An arginine on a loop of the target, next to a proline, marked the site bound in this model of an antibody Fv with 50S ribosomal protein L24 from Bertelyvirus. Nothing was measured at the bench; all structures and effects came from computational prediction.

Target sequence: MSPTEVKKKIKVGSRVRIRKGTPVFAEGHGDKPVRTVARPSWVNVNTLTPRGKVGWIGSGNKQYLVAIGAIEDMEDFS

Starting Fv: VH: DVQLQESGPSLVKPSQTLSLTCSVTGDSITNGFWSWIRKFPGNRLEYMGYVYYQGQTNYNPSLKSRISITRDTSKNQYYLDLNSVTTEDTATYYCANAEGDYWGQGTLVTVSA VL: DIVLTQSPATLSVTPGNSVSLSCRASQSVGTDLHWYQQKSHESPRLLIKFASTLESGIPSRFSGSGSGTDFTLSINSVETEDFGMYFCQQDLFLPFTFGGGTKLEIK

The two are predicted to dock like this:
């Protein structure tokens, strides 16, 4: 999916798939990735930012971020 | 061509709710991200939060229990409600698009008994 | 919270001279760092977005540089209309934060 298509459909609660090789950023670690996605992974969206980041709450109850362009697929649900 | 204008009371008593309106012309508030920012005495700025798309919000955690940002798309307006104010909430309040291209003129709100 | 530390707090300059203003982040923000000007009795005005991209309508004497934790706003040949407050702002991680500001004043 393109970033434009993702922006049009994505909302809080969307379940999205992050493409392999995507750097993942976490609060407390700045723009240095805490990991790179080893295989396509599903997350439940918690936030969108004005600068094109998609976030979820993960390990340690912390915010994790990827670029919106890293989303390759979304589940069709509300 | 986008213009934002804050409106609301300039004086609020402690423990009351501070309520402000941002009126937007030149663009639909259903497109993009719309924020509230305040400036305290002494030139400290605080990003309070924003509303986007279908009314989803993100709030500064320091305000999370007290802040509500809402909108009325038919009036092309969005709102700030801040509950249980204290004198520490005295500030100039700005509405702005979240990217910071367009700002209202700001409105000073004083919290005083 | 990401703390943005601006220095100096006050910078006195004679018009025509060039200056540099510093913004340092407590952790890397990549290039998600923006610069605002605020003159007395005015709203903030976006000058530089994404560390180095000049906003439309801003004079070319303004420029920005840096990435990660260290950022600089440069004003080549300061004009009298440039005096006021300058703030950096990050919007990589919530909560978004501003620096404490640098006051640019006439020497």
């Amino acid at each position: 999916m393109s970033p434009t298509e993702v922006k049009k459909k994505i909302k809080v609660g969307s379940r999205v798939r992050i493409r392999k090789g995507t750097p993942v950023f976490a609060e407390g670690h700045g723009d240095k990735p805490v990991r790179t996605v080893a295989r396509p992974s599903w997350v439940n969206v918690n936030t969108l930012t004005p600068r094109g980041k998609v976030g979820w709450i993960g390990s340690g109850n912390k915010q994790y971020l990827v670029a919106i362009g890293a989303i390759e697929d979304m589940e069709d649900f509300s | 061509d986008v213009q934002l204008q804050e409106s609301g009371p300039s004086l609020v008593k402690p423990s009351q709710t501070l309520s402000l309106t941002c009126s937007v012309t030149g663009d639909s508030i259903t497109n993009g991200f719309w924020s509230w920012i305040r400036k305290f005495p002494g030139n400290r700025l605080e990003y309070m939060g924003y509303v986007y798309y279908q009314g989803q919000t993100n709030y500064n955690p320091s305000l999370k229990s007290r802040i509500s940002i809402t909108r009325d798309t038919s009036k092309n307006q969005y709102y700030l409600d801040l509950n249980s104010v204290t004198t520490e909430d005295t500030a100039t309040y700005y509405c702005a698009n979240a990217e910071g291209d367009y700002w209202g003129q700001g409105t000073l709100v004083t919290v005083s008994a | 919270d990401i703390v943005l530390t601006q220095s100096p707090a006050t910078l006195s300059v004679t018009p025509g001279n060039s200056v540099s203003l510093s913004c340092r982040a407590s952790q890397s923000v990549g290039t998600d760092l923006h610069w605002y000007q605020q003159k007395s009795h005015e709203s903030p005005r976006l000058l530089i977005k994404f560390a180095s991209t000049l906003e439309s309508g801003i004079p070319s004497r303004f420029s920005g540089s840096g990435s990660g934790t260290d950022f600089t706003l440069s004003i080549n040949s300061v004009e009298t209309e440039d005096f006021g407050m300058y703030f950096c702002q990050q919007d990589l991680f919530l909560p978004f934060t501003f620096g404490g500001g640098t006051k640019l004043e006439i020497k």

Binder residues carry the prefix H: (heavy) or L: (light), target residues carry none, and numbering is sequential along each chain. In the starting model, Arg51 formed a salt bridge with L:Asp91, hydrogen-bonded to L:His34 and the backbone of H:Glu99, and lay against L:Phe50. The preceding stretch, Leu48 to Pro50, met aromatic residues from both chains, while light-chain loops reached Phe25, Asp31 and their neighbours. Each mutant was made from, and compared with, the best design up to that point, called the working design.

Under L:F93W, the interface was predicted to become stronger. In CDR-L3, phenylalanine had rested on Phe25, Ala26, Glu27, Gly30 and Leu65. Tryptophan kept Ala26, Glu27 and Leu65 and reached Gln63, although the Phe25 and Gly30 contacts lapsed, as did some made by CDR-L1. The larger indole may have suited this broad, partly polar patch. The mutation was carried forward.

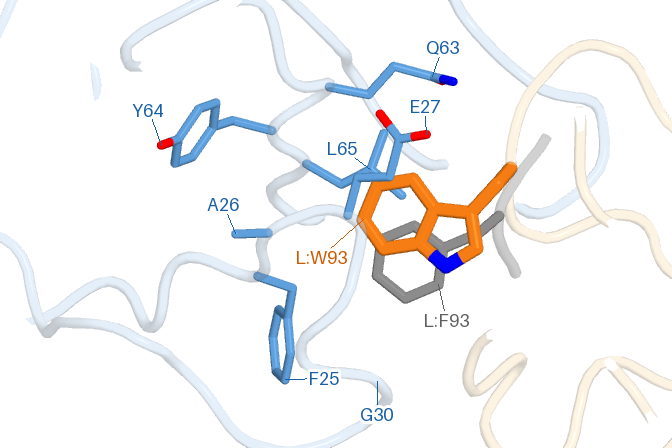
L:F93W beside Phe25, Ala26, Glu27, Gly30, Gln63 and Leu65, with the old side chain in gray, the new one in orange and target residues in blue. Here and below, any dashes link polar atoms that lie close in one sampled model; some don't hold up in repeat predictions, and the text doesn't count them.

With H:Y50S in place, predicted binding was far weaker than for the working design. This CDR-H2 tyrosine had hydrogen-bonded to the Leu48 backbone while lying against Pro50. The mutant could not be placed reliably on the target. Serine retained a hydroxyl but presumably lacked the reach for either role.

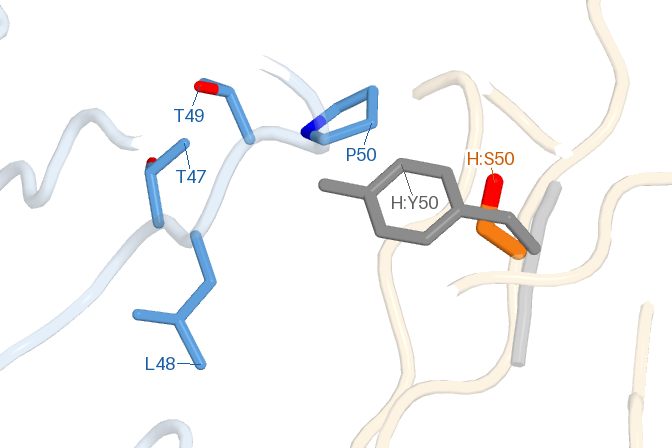
H:Y50S with target residues Thr47 to Pro50.

When L:W93K was introduced, computed affinity fell sharply. The tryptophan had covered Ala26, Glu27, Gln63 and Leu65, and no dependable binding mode emerged with lysine. A flexible, charged chain was probably a poor substitute for a flat ring, even with the acidic Glu27 nearby.

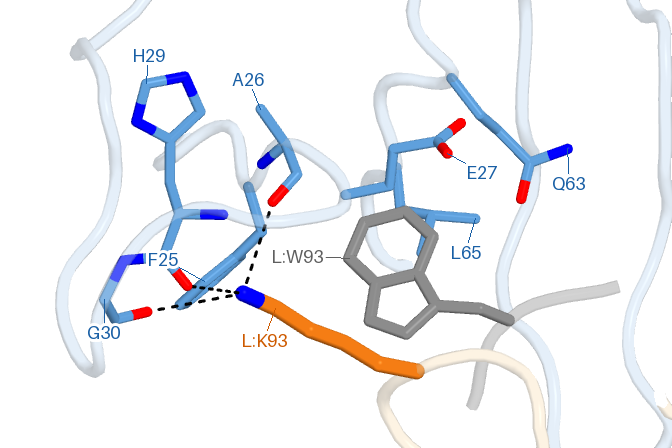
L:W93K near Ala26, Glu27, Gln63 and Leu65.

Following H:F33W, affinity was expected to decrease. Tryptophan at this CDR-H1 position touched Leu48, Thr49 and Pro50, just as phenylalanine had. The light chain gained some contacts, while H:Gln56 lost a hydrogen bond to the Ile10 backbone. These changes did not clearly explain the decline, though the extra bulk may have shifted the fit.

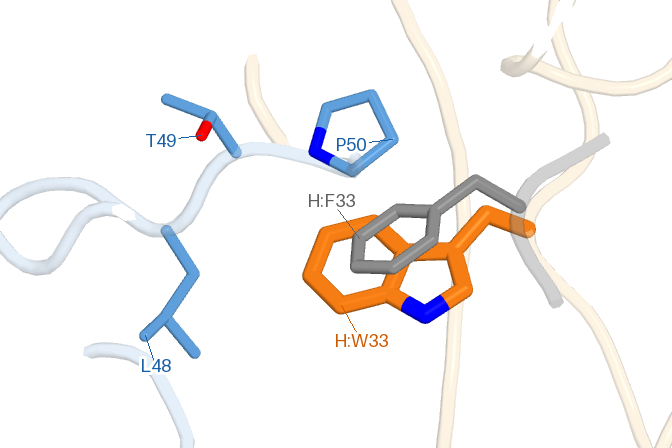
H:F33W beside Leu48, Thr49 and Pro50.

Under L:W93R, the modelled interface became much weaker. As with lysine, the complex had no trustworthy arrangement. Arginine's planar guanidinium apparently could not stand in for the indole over Ala26 and Leu65, suggesting that this patch favored an aromatic surface over a positive charge.

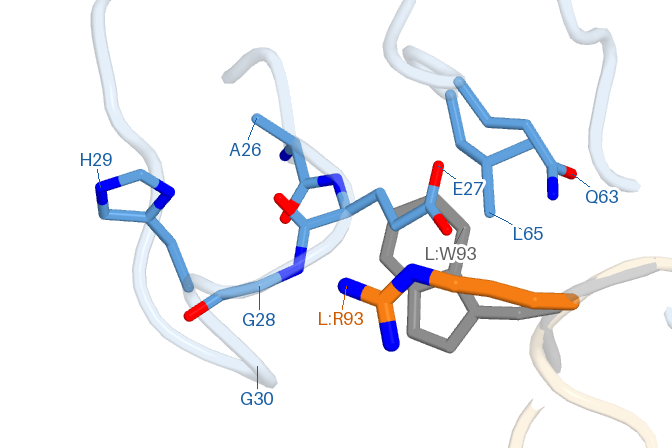
L:W93R, overlaid on the earlier design's pose, near Ala26, Glu27, Gln63 and Leu65.

With H:F33A in place, binding was predicted to be weaker. Alanine still touched Pro50 but no longer reached Leu48 or Thr49. A new hydrogen bond from H:Gln54 to the Lys8 backbone seemingly did not make up for the missing ring.

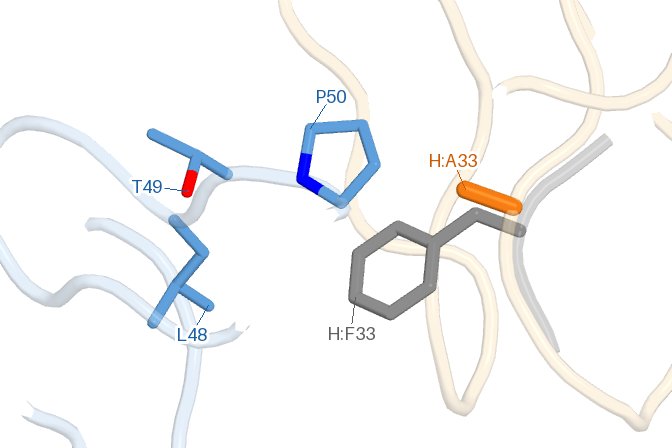
H:F33A beside Leu48, Thr49 and Pro50.

Introducing H:Y50K caused a steep drop in predicted affinity, and the model could not settle on a pose. Lysine had length and could donate hydrogen bonds, but it offered Pro50 no aromatic face. That lack, perhaps compounded by the charge, may have kept it from replacing tyrosine beside Leu48.

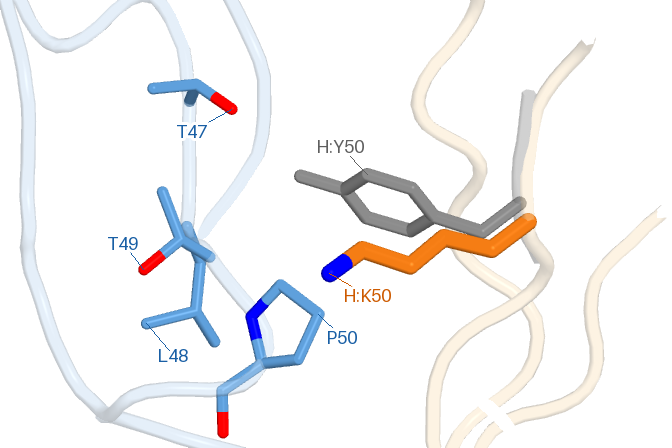
H:Y50K, overlaid on the earlier design's pose, with Thr47 to Pro50.

After H:F33S, expected affinity decreased. Like alanine, serine held on to Pro50 alone. CDR-H2 picked up a contact with Thr49 and hydrogen bonds to the backbone of Lys7 and Lys8, but these apparently counted for less than the phenyl ring's coverage of Leu48 and Thr49.

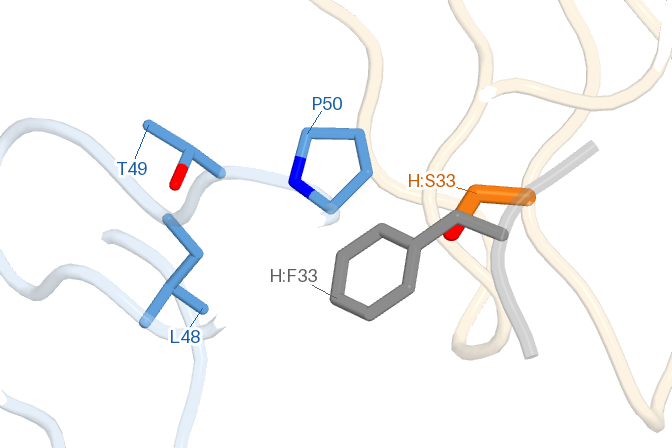
H:F33S beside Leu48, Thr49 and Pro50.

Under L:F96L, the interface was computed to weaken greatly. This CDR-L3 phenylalanine had lain against Thr49 and Pro50, and with leucine the target's placement became uncertain. Since leucine is also nonpolar, the size and flat shape of the ring probably mattered as well as its hydrophobicity.

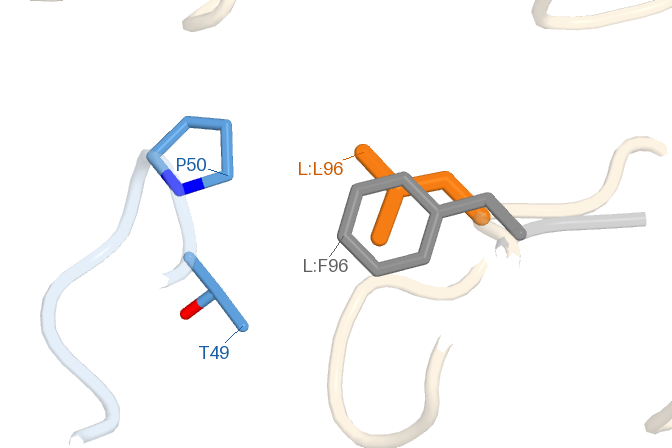
L:F96L next to Thr49 and Pro50.

With H:N58Y in place, predicted binding was about the same as for the working design. The CDR-H2 asparagine had hydrogen-bonded to Thr47, whereas tyrosine made no persistent contact with the target. Elsewhere, L:Trp93 gained a contact with Phe25. The Thr47 bond thus seemed dispensable, or its loss was offset. Asparagine was retained.

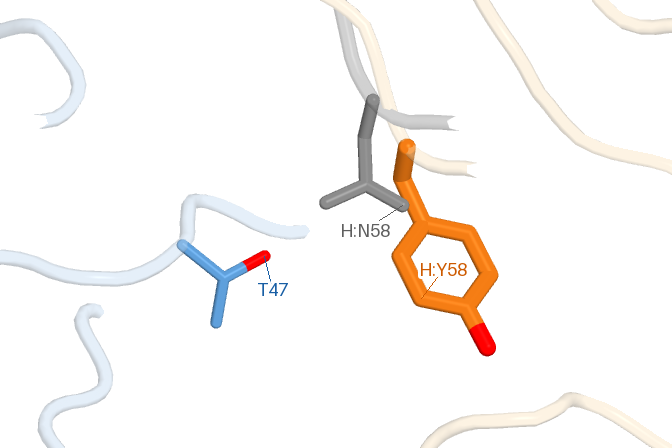
H:N58Y near Thr47.

When H:Y53N was put into the binder, computed affinity rose. This CDR-H2 tyrosine had leaned on Lys7 and Leu48. Asparagine instead hydrogen-bonded to the backbone of Ile10, a role that H:Gln56 gave up. Across the interface, L:Gln27 regained Gly28, L:Ser28 restored its backbone pairing with Asp31, and L:Trp93 touched Phe25. A compact amide may have suited the exposed backbone at the end of the target's helix and let the whole Fv seat better. The mutation joined L:F93W in the working design.

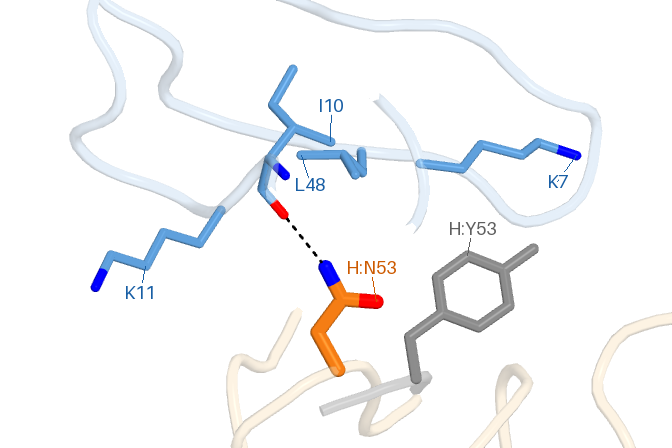
H:Y53N among Lys7, Ile10, Lys11 and Leu48.

Following the reversion L:W93F, affinity was predicted to decrease markedly. Tryptophan had by now spanned Phe25, Ala26, Glu27, Gln63 and Leu65 and hydrogen-bonded to the Gly30 backbone. Phenylalanine covered much of the same patch but missed Gln63 and, lacking the indole NH, merely touched Gly30. Those differences plausibly explained the preference for tryptophan.

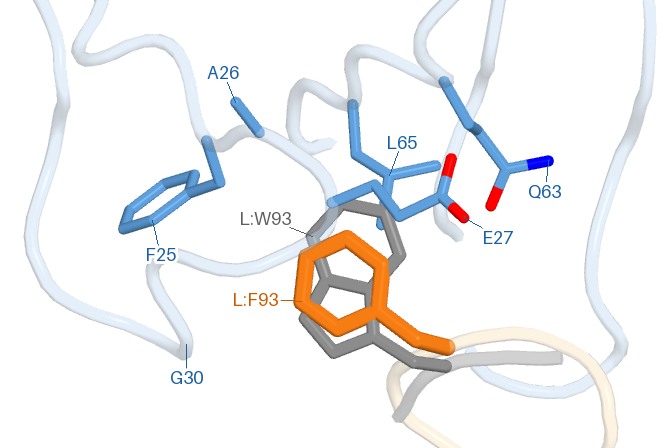
L:W93F beside Phe25, Ala26, Glu27, Gly30, Gln63 and Leu65.

Under L:F96A, the modelled interface was far weaker. Alanine kept no stable contact with Thr49, Pro50 or any other target residue. CDR-L1 also rearranged its contacts with Gly28, Gly30 and Asp31, and L:Trp93 left Phe25, so removing the ring appeared to disturb the light chain's wider fit.

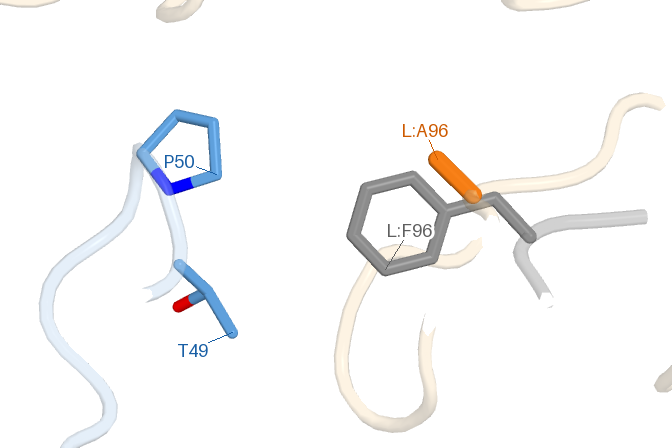
L:F96A next to Thr49 and Pro50.

With H:F33V in place, predicted binding was much weaker. Valine reached only Pro50, leaving Leu48 and Thr49. The hydrogen bonds from H:Asn53 to Ile10 and from H:Asn58 to Thr47 disappeared, as did the packing of H:Glu99 against Arg51. A small hydrophobic group apparently could not replace the ring, although the changed background prevented a direct comparison with alanine and serine.

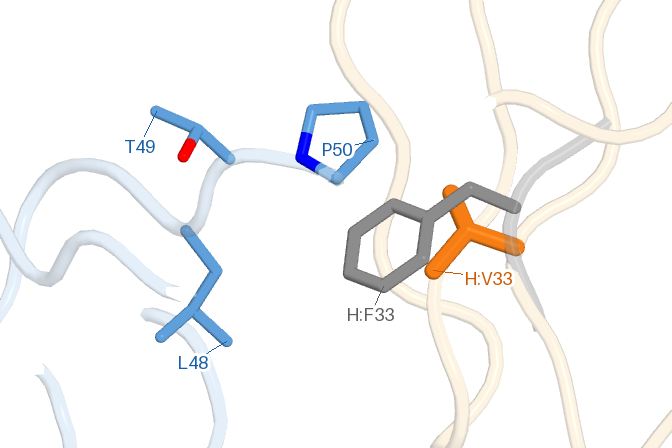
H:F33V beside Leu48, Thr49 and Pro50.

Introducing H:Q56S raised computed affinity substantially. Glutamine had touched Lys11 and Val12; serine kept both and added a hydrogen bond to the Val12 backbone. Nearby, H:Asn53 gained a bond to the Lys8 backbone and packed against Ile10, and H:Gln54 bonded to Lys11, while H:Asn58 lost its bond to Thr47. The shorter side chain probably let CDR-H2 draw closer to this segment. The mutation was kept, along with L:F93W and H:Y53N.

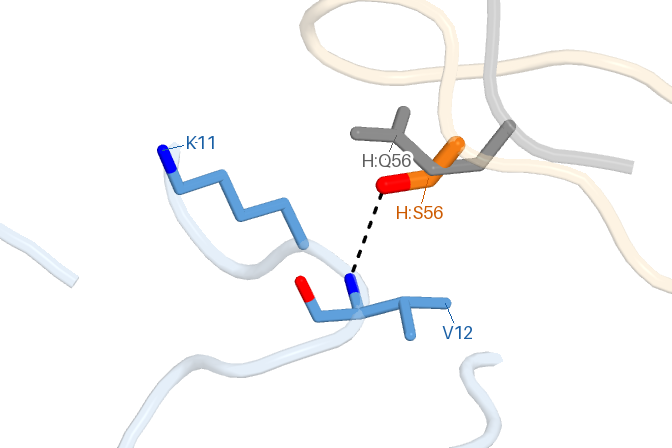
H:Q56S beside Lys11 and Val12.

After H:Y50N, expected affinity decreased steeply. Asparagine only grazed Pro50 and did not reproduce tyrosine's bond to the Leu48 backbone. H:Phe33 also lost touch with Lys7, and H:Asn58 with Asn46 and Thr47. Together with serine and lysine, this suggested that hydrogen-bonding ability was insufficient without a ring to position the donor and cover the proline.

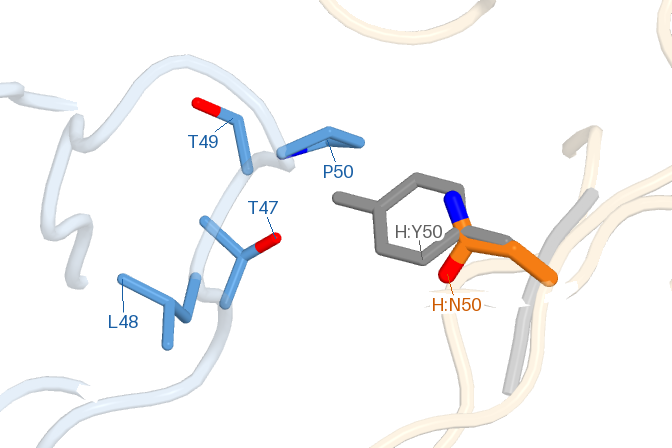
H:Y50N with Thr47 to Pro50.

Under L:F96K, the interface was predicted to become far weaker. Lysine stayed against Pro50 but lost Thr49, which L:Leu94 now touched. H:Asn58 parted from Asn46 and Thr47, and H:Glu99 from Pro50. A charged, flexible chain was probably ill suited to the nonpolar space beside the proline.

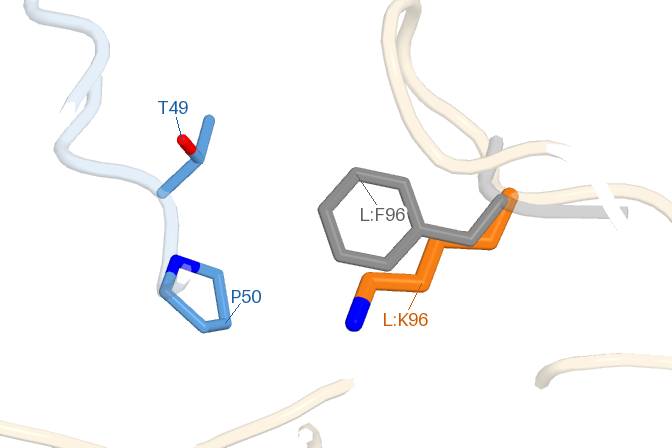
L:F96K next to Thr49 and Pro50.

With L:F96H in place, modelled binding was much weaker than for the working design. Histidine likewise kept Pro50 and lost Thr49. H:Asn58 traded its Asn46 bond and Thr47 packing for a hydrogen bond to Thr47, and H:Glu99 again left Pro50. The imidazole, though aromatic, seemed too small or too polar to replace a phenyl ring.

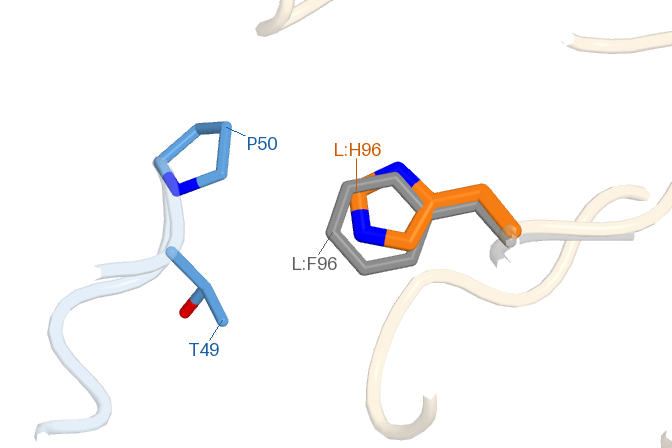
L:F96H next to Thr49 and Pro50.

The best design overall carried L:F93W, H:Y53N and H:Q56S. Its interface was modelled with confidence, and it was predicted to bind far more strongly than the starting Fv.

Final Fv: VH: DVQLQESGPSLVKPSQTLSLTCSVTGDSITNGFWSWIRKFPGNRLEYMGYVYNQGSTNYNPSLKSRISITRDTSKNQYYLDLNSVTTEDTATYYCANAEGDYWGQGTLVTVSA VL: DIVLTQSPATLSVTPGNSVSLSCRASQSVGTDLHWYQQKSHESPRLLIKFASTLESGIPSRFSGSGSGTDFTLSINSVETEDFGMYFCQQDLWLPFTFGGGTKLEIK

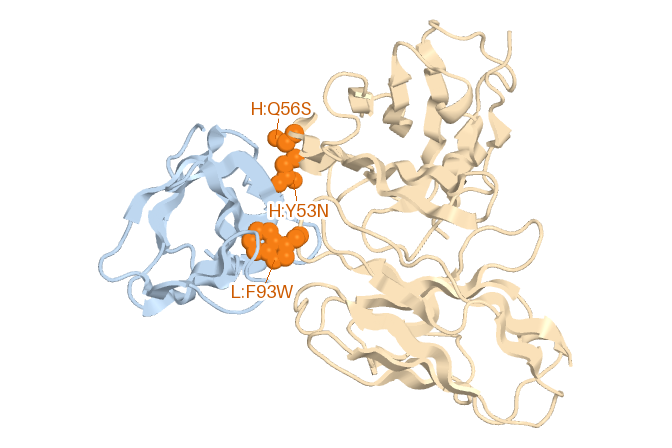
The final complex, with the target in pale blue, the binder in pale orange and side chains that differ from the start as orange spheres.

For this target, the predictions favored an aromatic core around Leu48, Thr49 and Pro50: phenylalanine at H:33 and L:96, and tyrosine at H:50 to cover the proline and bond to the Leu48 backbone. Every replacement tried at these positions lowered predicted affinity, including tryptophan at H:33 and leucine or histidine at L:96. The patch around Ala26, Gly30, Gln63 and Leu65 was best served by tryptophan at L:93, which combined a broad ring with a hydrogen-bond donor.

Along Lys7 to Val12, the models preferred short polar side chains able to bond to the target's backbone, namely asparagine at H:53 and serine at H:56. H:58 tolerated tyrosine without benefit. The salt bridges from L:Asp91 to Arg51 and from L:Asp32 to Lys53 were present in both the starting and final designs, but these positions were never varied. The changes the predictions argued against were shrinking the core rings, placing a positive charge at H:50, L:93 or L:96, and assuming that one hydrophobic or aromatic residue could stand in for another.